Researcher: The target is a YoeB family toxin from a type II toxin-antitoxin system in Loigolactobacillus: MGNFKVLEHHSITKQRTKLAQAQLLNIYEHILDQLADNPFTQNYQMELLEPRNKRPKTYSMRINNQHRVVYTVDKATKTVRVWSAWTHYEKTVKQLKQ

The starting binder is a nanobody: QVQLQESGGGLVQPGGSLRLSCAASGSISSIDAMGWYRQVPGKERELVATIYSGGDTYFADSARGRFTISRGNAKNTVYLQMNNLKPEDTAVYYCWSRQYGGGRVLTWGQGTQVTVSS

The two are predicted to dock like this:
């Protein structure tokens, strides 16, 4: 069984308010519980983010099509740090031409 | 520092019911959620149900409508009532609790086997 302590960066406080207003706080909470259990599962479309050779590695899990939980894992201390949960990608020029 | 003890698992026929119990002890004042996960051998654990300290509940799609989760009078015991059981509900069911004290930490019970024979 994995047992990780999950620490949220303090900037998450304002993002939690935005998540709650968008009715996304429940899925965010489930993602944090997943991180505490196993941060390396492929659930929630887990991805290793660029740059892939940066240490510590940065991962994401999707809240929805627009927002992701961005986190790092310290295996030695069994700690997950959550850096962002309100991540929005600008649409590419191709998508705008549709 | 929190200890969890599950009970109530067993063998049941399809369509039957079971009630699982989970008792928390130790440093329980920081618990803000309790609930159940289940695991089929060779697969990842999956969430079944959660009850929060404020009384709100959550159910995975596979459990919604068939399972209920509740607290006992002392609020350190949680029950999972499982109705209309199906062979695909066969798994080890783990009680878990969530605590906050400088970060989010989960505690897991040892698991109780539920077997639904066809």

How does it sit?

Modeller: Every structure and binding outcome here comes from prediction, and none from measurement. With each chain numbered sequentially, the binder's CDR3 lies against a target helix. Binder R98 forms a salt bridge with target D33. Binder R104 pairs with target E29 and D33 and rests against L32, close to the like charge of R16. Binder W96 and L106 cover target D33, with L106 also reaching A36. Binder R45 and W108 meet target D37, while L47 and Y58 lean on target H30.

Researcher: What does Y52F/G102L do to the binder?

Modeller: In CDR2, Y52 grazes target H30, and in CDR3, G102 grazes target K5. The mutant is predicted to diminish binding greatly. It has no reliable pose, and such light contacts don't explain the loss.

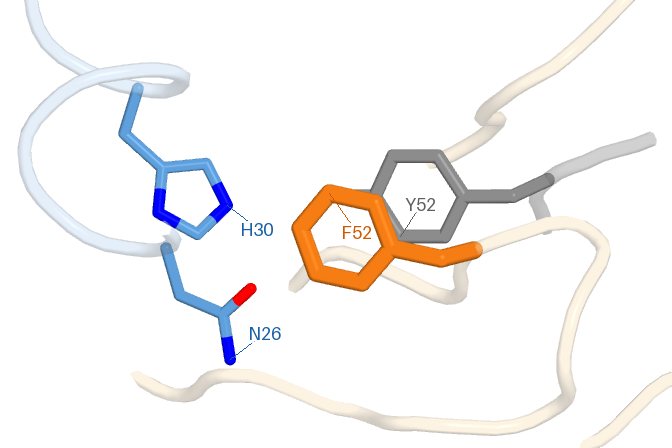
Y52F is shown near target N26 and H30, with the old side chain gray, the new one orange and target residues blue. Throughout, dashed lines are the polar contacts of just the one model drawn; a bond that most other predictions lack is treated as absent in the text.

Researcher: And V105Y/L106A?

Modeller: V105 has no steady partner, while L106 covers target D33 and A36. The predicted effect is negative. Y105 reaches target K5 and binder Y58 gains target N26, but A106 only brushes A36. Alanine may be too small to cover the helix.

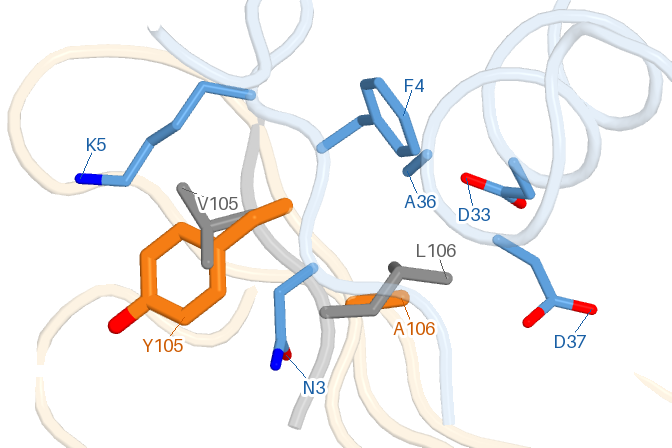
V105Y/L106A is shown with target N3, F4, K5, D33, A36 and D37.

Researcher: What about Y58K/G101A/G102V?

Modeller: Y58 rests on target H30, G101 has no lasting contact, and G102 skims target K5. Predicted binding diminishes sharply, and no dependable pose emerges. Losing an aromatic contact or stiffening the glycine-rich loop could be responsible.

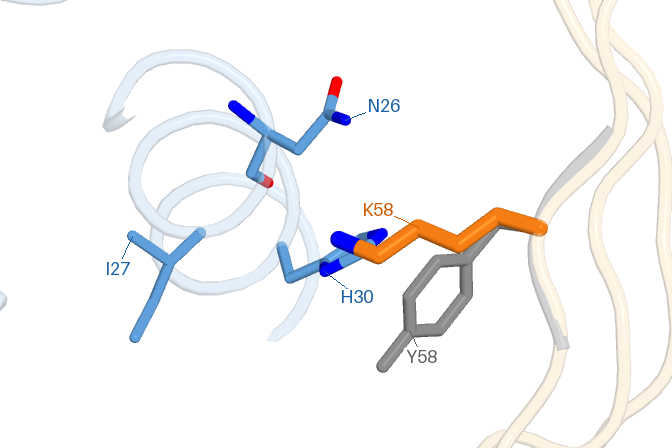
Y58K is overlaid on the earlier pose, near target N26, I27 and H30.

Researcher: How does Y58S/G103N/R104H fare?

Modeller: Y58 leans on target H30, G103 has no regular partner, and R104 bridges target E29 and D33. The predicted effect is strongly negative, with the pose left uncertain. Histidine is shorter than arginine and mostly neutral, so it probably cannot sustain both salt bridges, though the other mutations may contribute.

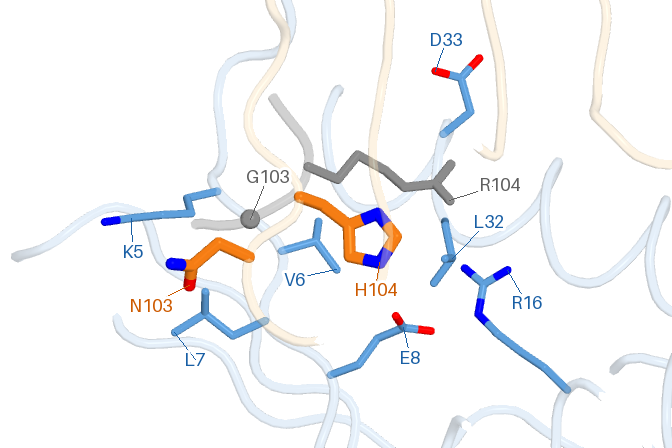
G103N/R104H is shown with target K5, V6, L7, E8, R16, L32 and D33.

Researcher: What happens with D32L/G101L?

Modeller: Neither the binder's D32, in CDR1, nor G101 touches the target consistently. The pair is predicted to boost binding and becomes the running best. Binder L32 still has no partner, but L101 hydrogen-bonds through its backbone to target K5, and binder W108 gains a hydrogen bond to target D37. The benefit may come from how the loop settles.

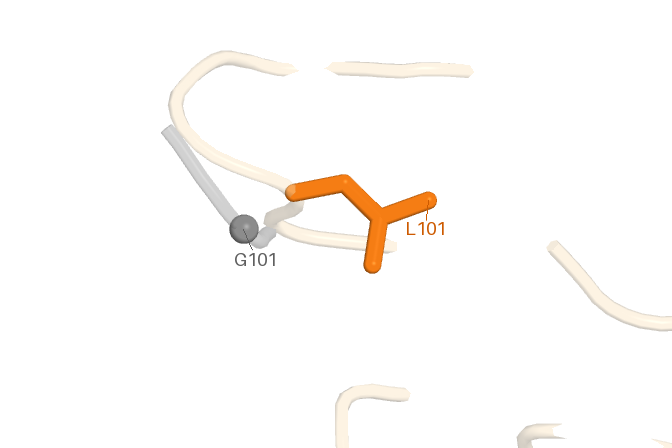
G101L is shown, with no target residue close enough to draw.

Researcher: On that background, what about Y52S/L106V?

Modeller: Y52 now brushes target N26, and L106 lies over target D33 and A36. The predicted effect is positive, making this the running best. S52 has no steady contact, V106 adds target D37 to its partners, and binder W96 gains packing against D33. Compact, branched valine may fit the helix more snugly, although removing the tyrosine could also help.

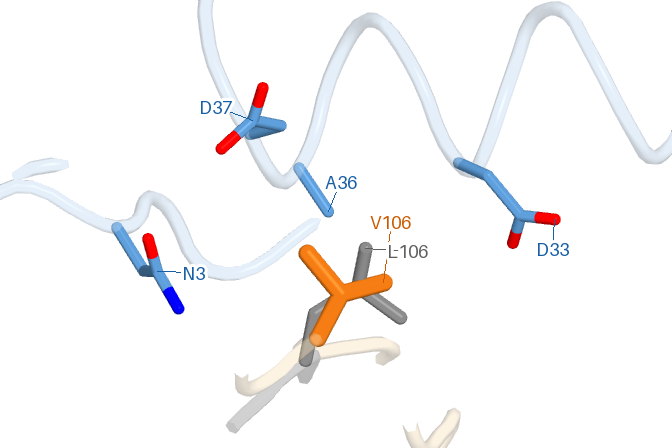
L106V is shown with target N3, D33, A36 and D37.

Researcher: And Y58L/L101S/V105L?

Modeller: Y58 rests on target H30, L101 bonds to target K5, and V105 now sits against K5 too. Predicted binding is essentially unchanged, so the running best stays. Both K5 contacts survive, which makes sense at 101 because serine offers the same backbone. Binder L58 only grazes H30 and L47 leaves it, suggesting that this patch matters little.

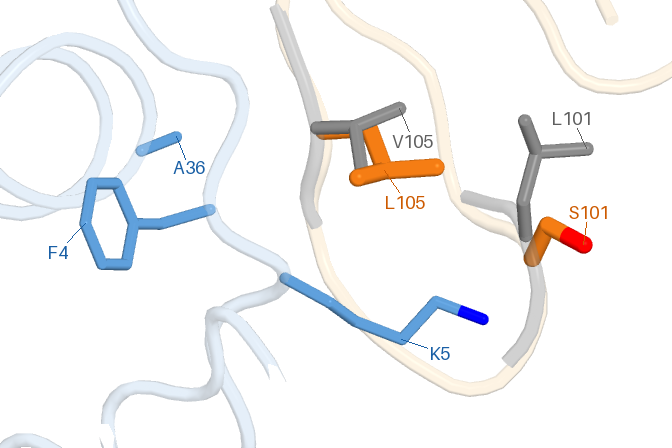
L101S/V105L is shown with target F4, K5 and A36.

Researcher: What does R98I/L101A do?

Modeller: R98 pairs with target D33, and L101 has its backbone bond to target K5. This mutant is predicted to diminish binding severely, and it lacks a trustworthy pose. Since serine seems tolerated at 101, the likelier cause is isoleucine leaving D33 short of a charged partner.

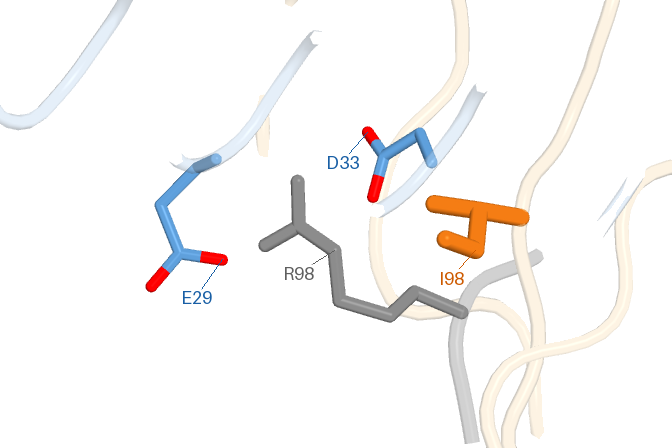
R98I is shown with target E29 and D33.

Researcher: How about A33V/Q99Y/V105Y?

Modeller: The binder's A33, in CDR1, and Q99, in CDR3, have no stable contacts, while V105 meets target K5. The mutations are predicted to boost binding, and the running best takes all three. V33 stays out of contact, Y99 grazes target N3, and Y105 lies against target F4 and K5. The binder's H30 contacts and L101's hydrogen bond disappear. The broad ring at 105 plausibly compensates, though its share isn't isolated.

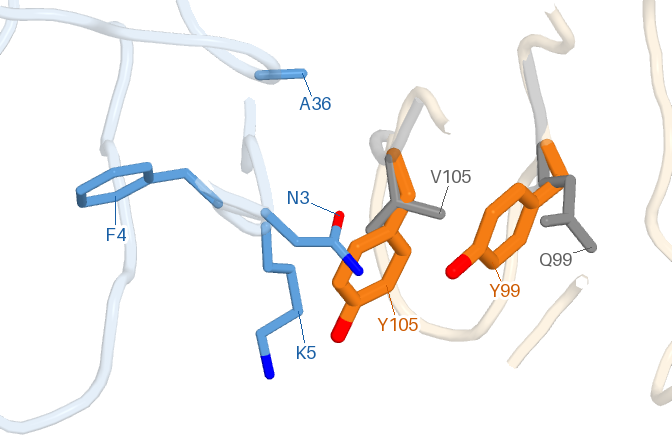
Q99Y/V105Y is shown with target N3, F4, K5 and A36.

Researcher: What follows from Y105Q/V106P?

Modeller: Y105 covers target F4 and K5, and V106 covers target D33, A36 and D37. A large negative effect is predicted, with no credible pose. Glutamine gives up the ring, and proline may distort the backbone beside the helix.

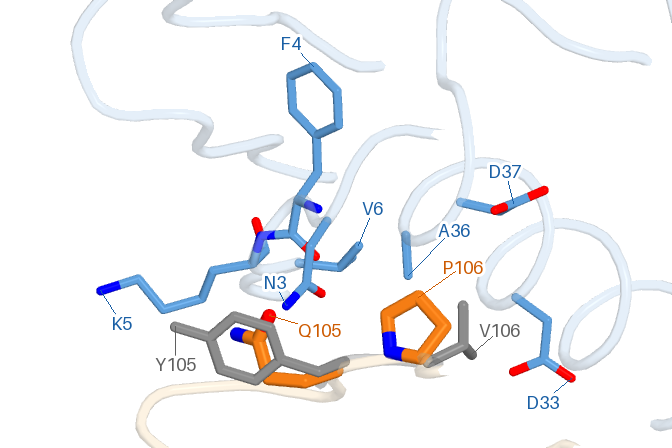
Y105Q/V106P is overlaid on the earlier pose, with target N3, F4, K5, V6, D33, A36 and D37.

Researcher: And R98N/Y99V/R104K?

Modeller: R98 pairs with target D33, and Y99 skims target N3. Besides its salt bridges, R104 now rests on target V6 and L32, bonds backbone to backbone with V6, and hydrogen-bonds to E29's backbone. The predicted effect is heavily negative. N98 offers D33 only a hydrogen bond, and V99 loses contact. K104 keeps both salt bridges but loses the V6 packing and E29 backbone bond, so charge alone may not replace arginine.

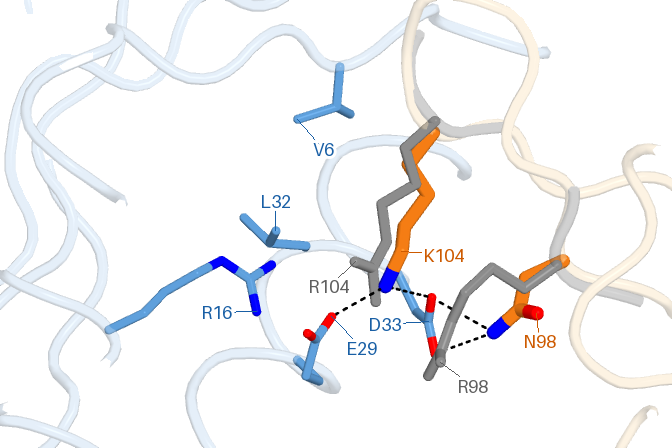
R98N/R104K is shown with target V6, R16, E29, L32 and D33.

Researcher: What about R98K/G102I?

Modeller: R98 has its salt bridge to target D33, and G102 lightly touches target K5 and L7. Binding is predicted to diminish markedly. K98 and I102 retain those contacts, though binder W96 loses its packing on D33. The contacts explain little, but arginine's shape or glycine's flexibility may matter.

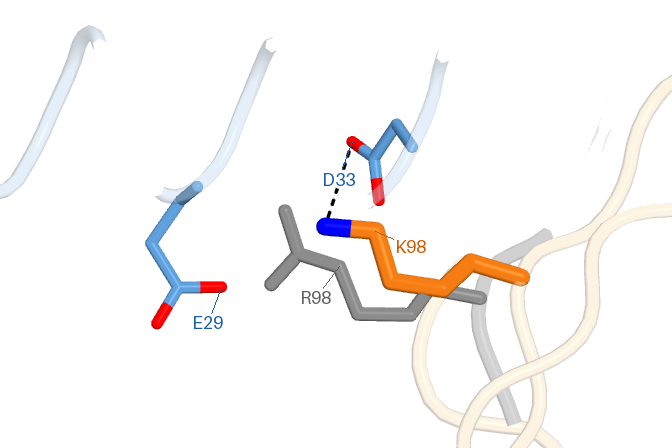
R98K is shown with target E29 and D33.

Researcher: How does G102Q/R104F do?

Modeller: G102 brushes target K5 and L7, while R104 links target V6 to E29, L32 and D33. Here the predicted effect is negative. Q102 keeps the light contacts. F104 retains the V6 backbone bond and lies against target E8 and L32, but cannot form salt bridges. Binder R98 picks up target E29, perhaps softening the loss.

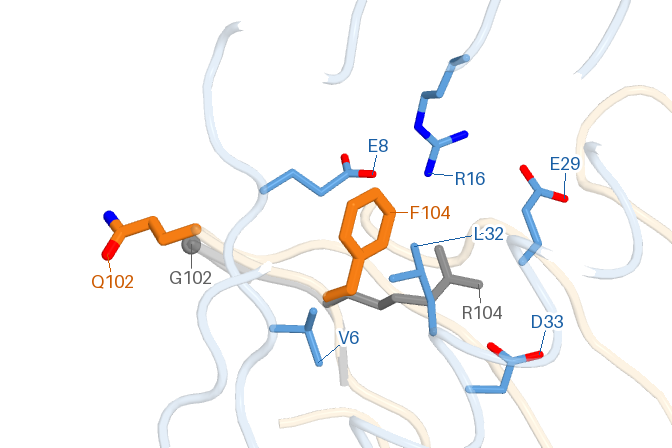
G102Q/R104F is shown with target V6, E8, R16, E29, L32 and D33.

Researcher: And R104L/Y105W?

Modeller: R104 holds target V6, E29, L32 and D33, and Y105 sits on target F4 and K5. The pair is predicted to diminish binding substantially. L104 keeps the V6 and L32 contacts, and W105 adds target N3. The extra packing apparently cannot replace the lost salt bridges.

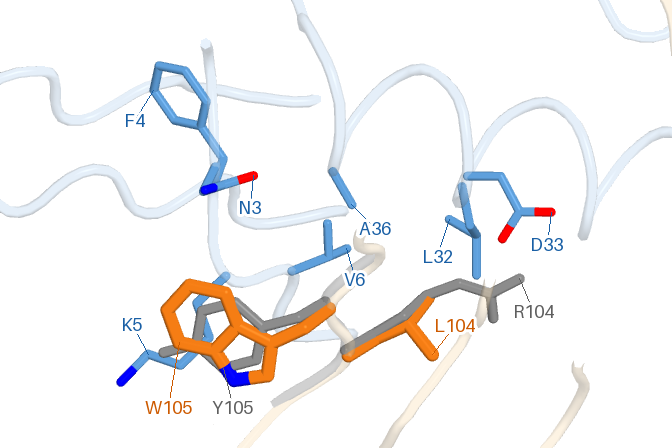
R104L/Y105W is shown with target N3, F4, K5, V6, L32, D33 and A36.

Researcher: What does G103F/Y105R do?

Modeller: G103 skims target K5, V6 and L7, and Y105 covers target F4 and K5. The predicted effect is strongly negative, and the pose shifts. F103 presses on K5, R105 merely grazes target N3, and binder R104 loses its V6 backbone bond. Binder E44 gains target N43, and L47 and Y58 return to target H30. Bulk at 103, or positive charge near K5, may push the loop off the target's strand.

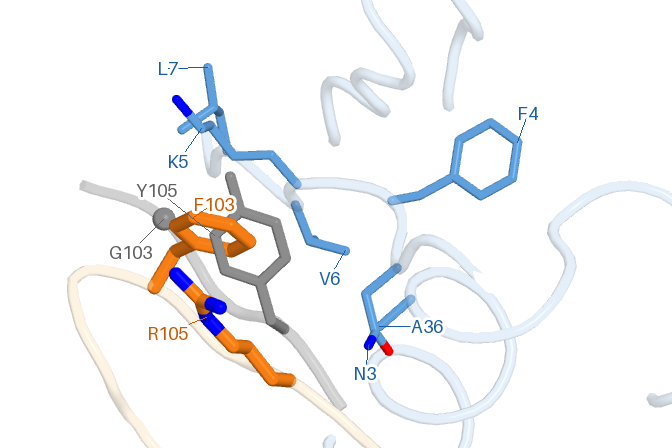
G103F/Y105R is shown with target N3, F4, K5, V6, L7 and A36.

Researcher: What about R98F/R104I?

Modeller: Both arginines pair with target D33, and R104 also holds target E29, V6 and L32. Predicted binding diminishes steeply, with no convincing pose. Two hydrophobic side chains would leave the acidic patch without either charged partner.

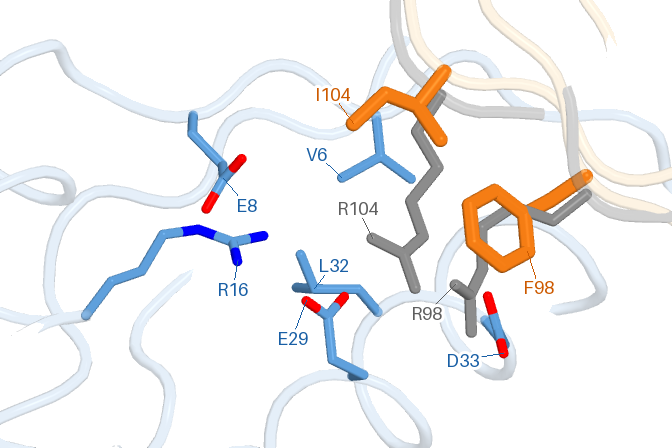
R98F/R104I is overlaid on the earlier pose, with target V6, E8, R16, E29, L32 and D33.

Researcher: And Y99L/R104Y/V106L?

Modeller: Y99 grazes target N3, R104 joins the strand to the acidic patch, and V106 covers target D33, A36 and D37. The predicted effect is large and negative. L99 loses contact, Y104 hydrogen-bonds to target E8 and R16, and L106 adds a backbone bond to N3. Binder R98 gains target E29 and the H30 contacts return, but Y105 leaves target F4. These gains seem unable to offset that loss and R104's missing salt bridges.

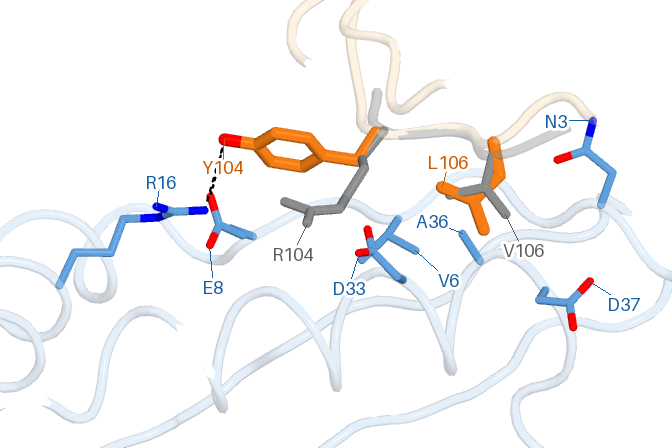
R104Y/V106L is shown with target N3, V6, E8, R16, D33, A36 and D37.

Researcher: Which design is best overall?

Modeller: The one carrying D32L/A33V/Y52S/Q99Y/G101L/V105Y/L106V has a confidently modelled interface and is predicted to bind far better than the start: QVQLQESGGGLVQPGGSLRLSCAASGSISSILVMGWYRQVPGKERELVATISSGGDTYFADSARGRFTISRGNAKNTVYLQMNNLKPEDTAVYYCWSRYYLGGRYVTWGQGTQVTVSS

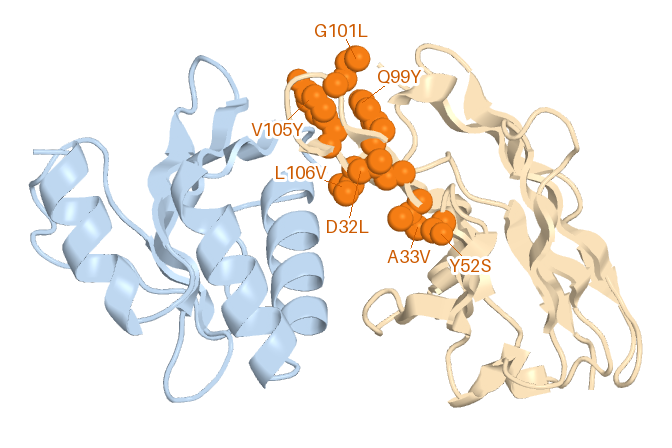
The final complex is shown with the target pale blue, the binder pale orange and the side chains that differ from the start as orange spheres.

Researcher: What does this target want from a binder?

Modeller: The predictions favor a CDR3 spanning the target's N-terminal strand and acidic helix. They favor arginine at binder 98 for target D33, and at 104 for E29, D33, V6 and L32. Tyrosine at 105 suits target F4 and K5, valine at 106 suits D33, A36 and D37, and binder W96 and W108 support the helix contact. Target H30 appears dispensable.

They argue against replacing either arginine, even with lysine, or giving up glycine at 102 or 103. Glutamine or arginine at 105 and alanine or proline at 106 also look unfavorable. These mutations all come in combinations, so each individual preference remains an inference.